Biochemist: A glutamate on a helix of Fis, the Escherichia coli DNA-binding protein, faces the backbone of a nanobody loop.

The target is: MFEQRVNSDVLTVSTVNSQDQVTQKPLRDSVKQALKNYFAQLNGQDVNDLYELVLAEVEQPLLDMVMQYTRGNQTRAALMMGINRGTLRKKLKKYGMN

The starting nanobody is: QVQLQESGGGLVQAGGSLRLSCTTSGRTFSLRVLSWFRQAPGEEREFVGAIGILLGYTDYADSVKGRFTISRDNAKNTFYLQMNSLKTEDTAVYYCAASRGYLQPRPESYDYWGQGTQVTVSS

Backbone model:
């Protein structure tokens, strides 16, 4: 388990430990921690849009970075993302990125 | 039923720095995006920047990239706009805003607004 996590995580986030050293943490762990914090502050209130909350937090930066990488080429961006171009256009419009 | 309160505006010399604060209260659990806008006299409200509440994704207007930084203190229900290397063209009323939707640079996408705080940059 330890060796697999250290060497196999593709998407990571830099964190600073108590010794001011930069370390790498899997993105999935950051999402879990953010949700633990979010749930802790709900105080028993009902939530009914959590899926979209989490999706938008990941999807928007993904679109932003892929469009930068492809220099605005939607055909190449859609190919990179593994989605059709029509779907990409709808997502870009959803976030006001067109 | 969300209230936003800005503070920290004032007069500052060009090249200087200023930090604005926005405190959120009420039913804040439904909020997704916190944003700053500004409006100079005779102009329309202009997007400054925004931060996503869950993972902290930020986006900024080109005119402020590298000079302004948005951050958040969840424990205090407060988010900030740190403005560095201020220019006279940064003079405006600054508004904080919040959305239950997506991060977008258009004022029409924001559900809740503060009252505004004046920032004046003198030469």
């Amino acid at each position: 388990m330890f060796e697999q996590r250290v060497n196999s995580d593709v998407l990571t986030v830099s964190t600073v430990n108590s010794q001011d050293q930069v370390t790498q943490k899997p993105l999935r762990d950051s999402v879990k921690q953010a949700l633990k914090n979010y749930f802790a502050q709900l105080n028993g209130q009902d939530v009914n849009d959590l899926y979209e909350l989490v999706l938008a937090e990941v999807e928007q930066p993904l679109l932003d970075m892929v469009m930068q990488y492809t220099r605005g080429n939607q055909t190449r961006a859609a190919l990179m993302m593994g989605i059709n171009r029509g779907t990409l256009r709808k997502k870009l419009k959803k976030y006001g990125m067109n | 039923q969300v209230q936003l309160q800005e503070s920290g505006g004032g007069l500052v010399q060009a090249g200087g720095s200023l930090r604005l604060s926005c405190t959120t209260s009420g039913r804040t659990f439904s909020l997704r995006v916190l944003s700053w806008f500004r409006q100079a006299p005779g102009e329309e409200r202009e997007f400054v920047g925004a931060i996503g509440i869950l993972l902290g994704y930020t986006d900024y207007a080109d005119s402020v990239k590298g000079r302004f930084t948005i951050s958040r203190d969840n424990a205090k229900n407060t988010f900030y706009l740190q403005m560095n290397s201020l220019k006279t063209e940064d003079t405006a009323v600054y508004y904080c805003a919040a959305s239950r939707g997506y991060l977008q640079p258009r004022p029409e996408s924001y559900d809740y607004w503060g009252q505004g705080t004046q920032v004046t940059v003198s030469s």

How do they meet?

Structural biologist: Every structure here is computed, and binding changes reflect how a prediction rates each interface, with nothing measured. Numbering runs sequentially along each chain, without an antibody scheme. That glutamate, Fis Glu57, hydrogen-bonds to the CDR2 backbone, while the nanobody's Leu54 and Leu55 cover neighboring hydrophobic residues. CDR1 reaches Fis Tyr38 and Asp49, and CDR3 lies against Fis Tyr95.

Biochemist: What does the nanobody substitution Tyr57 to Phe do?

Structural biologist: The tyrosine touches Fis Gln60 and Pro61 and hydrogen-bonds to Asp64. The substitution is expected to help slightly, and this mutant becomes the baseline. Phenylalanine rests on Fis Glu57 and Pro61 without that bond, and nanobody Arg32 loses its salt bridge, so the contacts don't explain the gain.

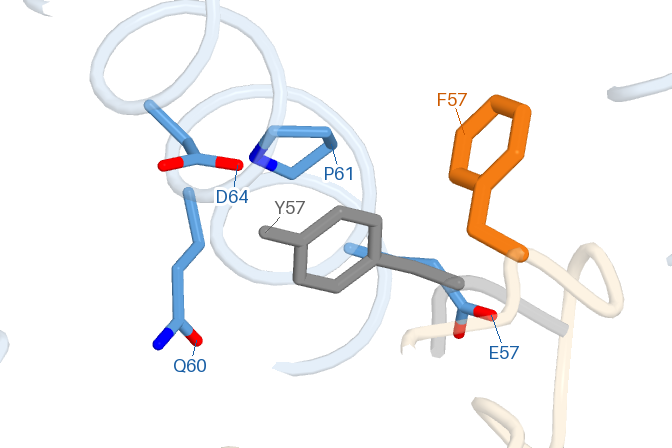
Tyr57 to Phe, old side chain gray and new orange, with Fis Glu57, Gln60, Pro61 and Asp64 in blue. These views use one predicted model apiece and draw its polar contacts as dashes; only those that persist from model to model count as bonds in the text.

Biochemist: And Ser30 to Arg with Leu55 to Phe?

Structural biologist: The serine has no lasting contact, while the leucine sits against Fis Val31 and Glu57. This mutant is predicted to bind more weakly and is dropped. Its placement is uncertain, so I can't trace the cause.

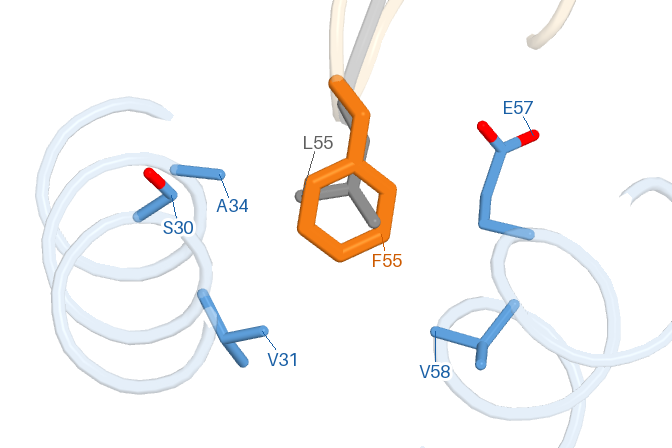
Leu55 to Phe beside Fis Val31, Ala34, Glu57 and Val58.

Biochemist: What about Arg32 to Lys, Leu54 to Pro and Phe57 to Arg?

Structural biologist: The arginine grazes Fis Asp49, the leucine covers Fis Ala34, Leu53 and Val54, and the phenylalanine meets Fis Pro61. The modelled interface deteriorates sharply, leaving no reliable arrangement. Proline lacks an amide hydrogen and may disrupt backbone bonding to Fis Glu57, though its effect isn't isolated.

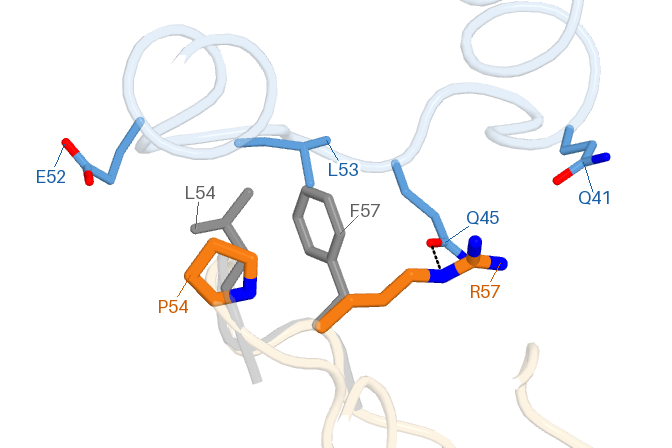
Leu54 to Pro and Phe57 to Arg, old binder overlaid on the new pose, with Fis Gln41, Gln45, Glu52 and Leu53.

Biochemist: Gly52 to His with Leu55 to Lys?

Structural biologist: The glycine brushes Fis Glu57, and the leucine touches Fis Val31. The pair is strongly disfavored by the calculation, and no dependable pose emerges. Histidine may crowd the loop, or lysine may bring charge onto a nonpolar surface.

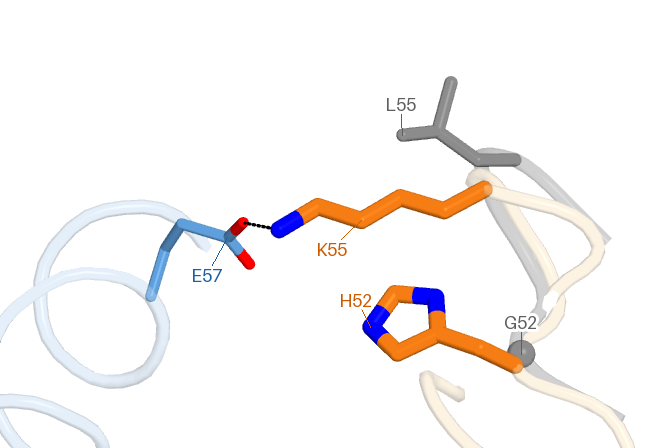
Gly52 to His and Leu55 to Lys, old binder overlaid on the new pose, with Fis Glu57.

Biochemist: How about Ser30 to Arg, Phe57 to Tyr and Pro105 to Arg?

Structural biologist: Only the phenylalanine has steady contacts, with Fis Glu57 and Pro61. The modelled interface improves, and all three substitutions enter the baseline. Tyr57 regains its bond to Fis Asp64, Arg30 just reaches Fis Asp46, and Arg105 has no steady partner. Nanobody Arg32 bridges to Fis Asp49 again, and Ile53 engages Fis Tyr38 and Glu57. Only the two new arginines distinguish this mutant from the start, so positive charge may suit this acidic site.

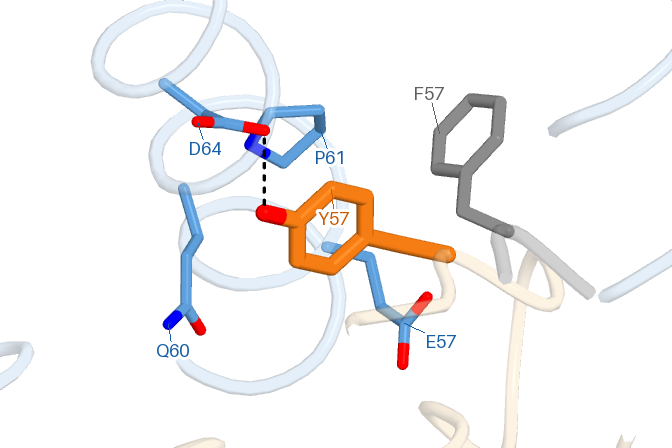
Phe57 to Tyr beside Fis Glu57, Gln60, Pro61 and Asp64.

Biochemist: What happens with Leu54 to Val, Leu55 to Asn and Leu103 to His?

Structural biologist: The CDR2 leucines cover the patch around Fis Val31 and Ala34, and the third leucine's backbone bonds to Fis Gln60. This combination is expected to hurt badly, with no trustworthy placement. Shorter or more polar side chains probably cover the patch less well.

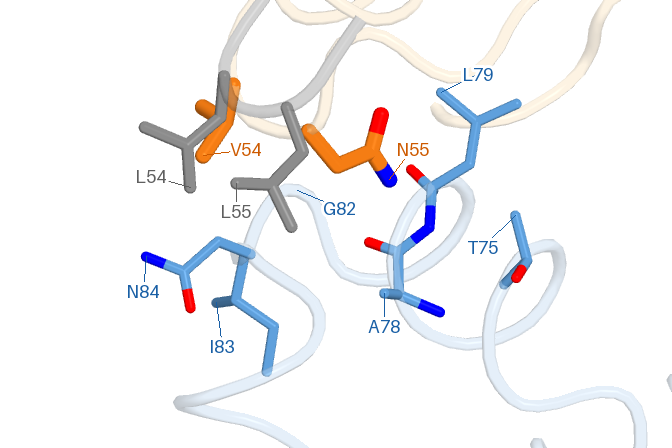
Leu54 to Val and Leu55 to Asn, old binder overlaid on the new pose, with Fis Thr75, Leu79 and Ile83.

Biochemist: And Tyr57 to Lys with Tyr102 to Asp?

Structural biologist: The first tyrosine bonds to Fis Asp64; the second bonds to Fis Glu52 and leans on Ala56, Lys94 and Tyr95. The mutant is predicted to bind far more weakly. Its contacts are unresolved, but both rings are gone, and aspartate could repel Fis Glu52.

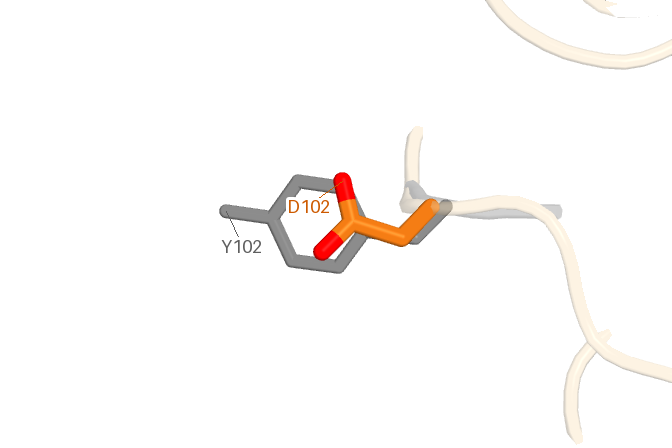
Tyr102 to Asp, old binder overlaid on the new pose, with no Fis residue close enough to draw.

Biochemist: What of Tyr102 to Gln with Gln104 to Met?

Structural biologist: Both original residues touch Fis Tyr95. The pair is slightly favored by the calculation and joins the baseline. Gln102 keeps the bond to Fis Glu52, while Met104 lies across Fis Tyr95 and Gly96. Nanobody Arg32 gains a bond to Fis Tyr38, and the Gly56 backbone one to Fis Glu57. Methionine's nonpolar reach may contribute, but neither substitution appears alone.

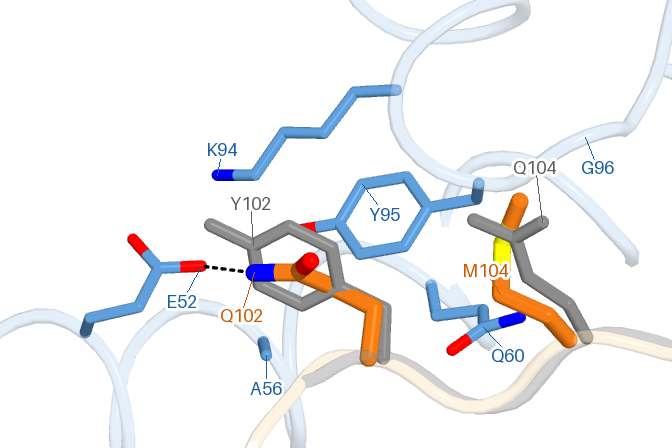
Tyr102 to Gln and Gln104 to Met near Fis Glu52, Tyr95 and Gly96.

Biochemist: Arg32 to Leu with Gly56 to Phe?

Structural biologist: The arginine holds Fis Asp49 and Tyr38, and the glycine's backbone bonds to Fis Glu57. The modelled interface deteriorates greatly, without a convincing pose. Leucine cannot form the salt bridge, and phenylalanine may strain the loop; either could be responsible.

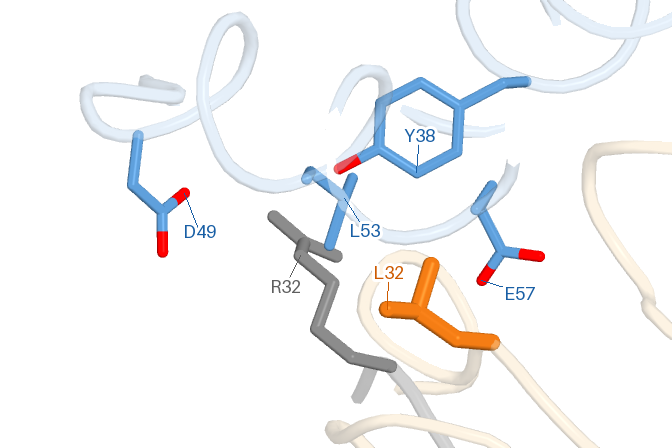
Arg32 to Leu among Fis Tyr38, Asp49, Leu53 and Glu57.

Biochemist: How do Leu55 to Phe, Gln102 to Tyr and Met104 to Gln fare?

Structural biologist: The leucine contacts Fis Val31 and Glu57, and the other two meet Fis Tyr95. Together the substitutions are expected to hurt considerably. Phe55 adds contacts with Fis Ala34 and Val58, and both CDR3 residues still touch Tyr95, but nanobody Phe29 leaves Fis Leu42 and Val47. The CDR3 reversions undo only a slight gain, which points to Phe55. Its bulk may shift the nanobody.

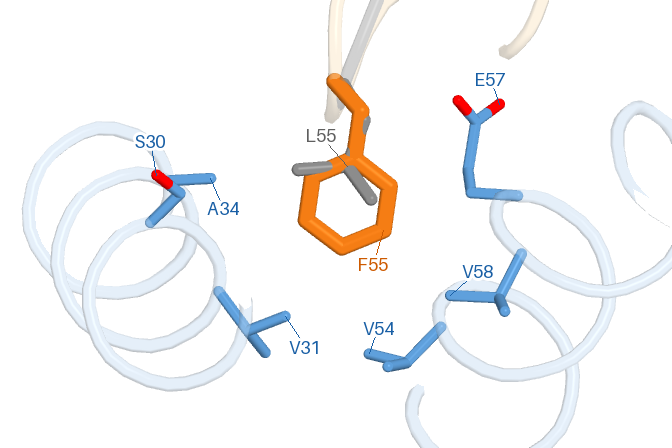
Leu55 to Phe with Fis Val31, Ala34, Val54, Glu57 and Val58.

Biochemist: And Arg30 to Ser, Leu55 to Phe and Met104 to Gln?

Structural biologist: In this baseline, the arginine bonds to Fis Asn48 and the Asp46 backbone, the leucine meets Fis Val31, and the methionine covers Fis Tyr95. The mutant is heavily disfavored by the calculation and cannot be placed reliably. That fits a size limit at nanobody position 55, though losing the arginine's bonds may also matter.

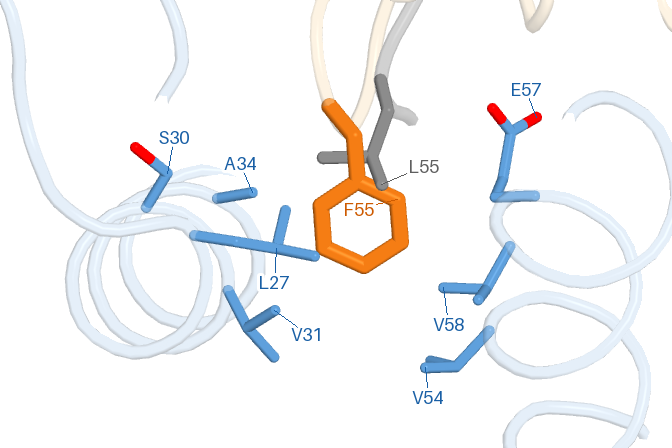
Leu55 to Phe near Fis Leu27, Val31, Ala34 and Glu57.

Biochemist: What about Phe29 to Tyr, Arg32 to Lys and Gln102 to His?

Structural biologist: The phenylalanine nestles against Fis Leu42, Gln45 and Val47, the arginine pairs with Fis Asp49, and the glutamine bonds to Fis Glu52. Predicted binding is about unchanged, so the baseline stays. Tyr29 adds a bond to Fis Gln45, Lys32 keeps the salt bridge, and His102 keeps the hydrogen bond, while nanobody Arg30 and Ile53 lose some contacts. Each replacement apparently preserves the chemistry that matters.

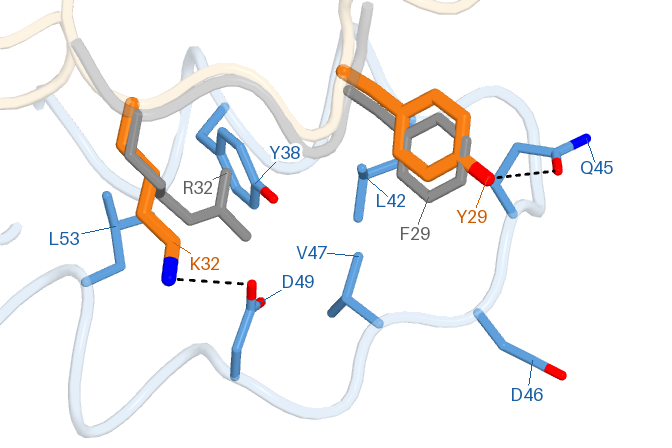
Phe29 to Tyr and Arg32 to Lys beside Fis Tyr38, Leu42, Gln45 and Asp49.

Biochemist: Arg32 to Leu, Leu55 to Ile and Gln102 to Tyr?

Structural biologist: The original residues engage Fis Asp49, Val31 and Glu52, respectively. This mutant is predicted to bind much more weakly, with no settled orientation. Tyr102 is tolerated in earlier baselines, so I suspect the lost charge or isoleucine's different branching.

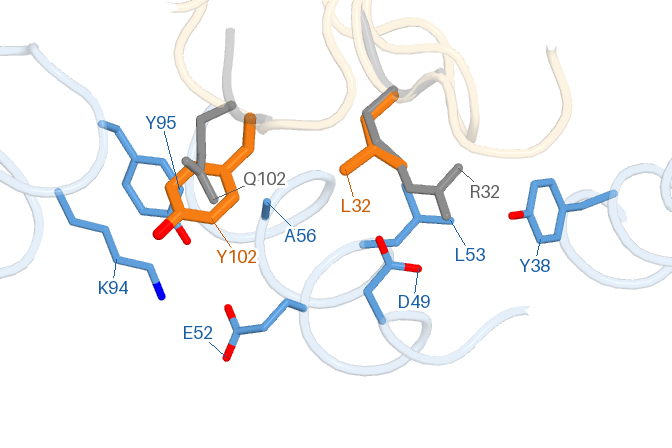
Arg32 to Leu and Gln102 to Tyr with Fis Tyr38, Asp49, Glu52 and Tyr95.

Biochemist: And Arg32 to Tyr, Tyr57 to Lys and Gln102 to Asp?

Structural biologist: Each original residue bonds to a Fis carboxylate: Asp49, Asp64 and Glu52, respectively. The modelled interface deteriorates severely, and the new contacts are too uncertain to read. Removing a salt bridge and putting aspartate beside glutamate are plausible causes.

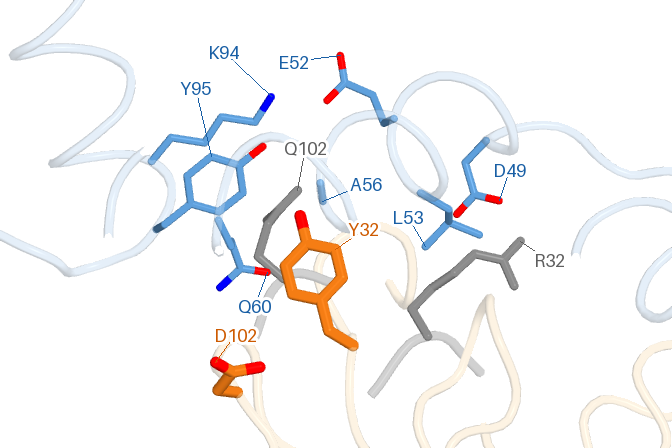
Arg32 to Tyr and Gln102 to Asp with Fis Asp49, Glu52, Leu53 and Tyr95.

Biochemist: Which design comes out best?

Structural biologist: The one carrying Ser30 to Arg, Tyr102 to Gln, Gln104 to Met and Pro105 to Arg. It is predicted to bind far more tightly than the start, although confidence in its interface is moderate.

Its sequence is: QVQLQESGGGLVQAGGSLRLSCTTSGRTFRLRVLSWFRQAPGEEREFVGAIGILLGYTDYADSVKGRFTISRDNAKNTFYLQMNSLKTEDTAVYYCAASRGQLMRRPESYDYWGQGTQVTVSS

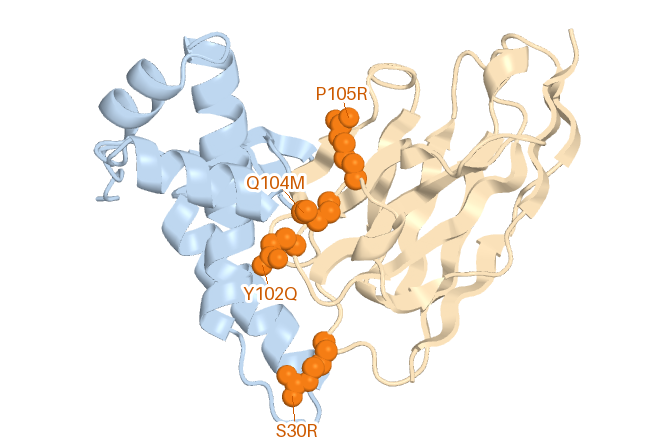
The final complex, with Fis pale blue, the nanobody pale orange and side chains that differ from the start as orange spheres.

Biochemist: So what does Fis want from a binder?

Structural biologist: The predictions favor a CDR2 backbone that hydrogen-bonds to Fis Glu57, with leucines at nanobody positions 54 and 55 covering the hydrophobic patch. In CDR1, they favor an aromatic ring at 29 and a positive charge at 32 facing Fis Asp49. Nanobody position 57 suits an aromatic ring, and 102 a hydrogen-bond donor for Fis Glu52. Arginines at 30 and 105 are favored as a pair, and Met104 alongside Gln102.

Most warnings come from combined substitutions, so they are tentative. On the nanobody, the predictions argue against proline or valine at 54, bulk replacing Gly52 or Gly56, an uncharged residue at 32, a positive one at 57 and aspartate at 102. Every mutant replacing Leu55 is disfavored, with the clearest evidence against phenylalanine.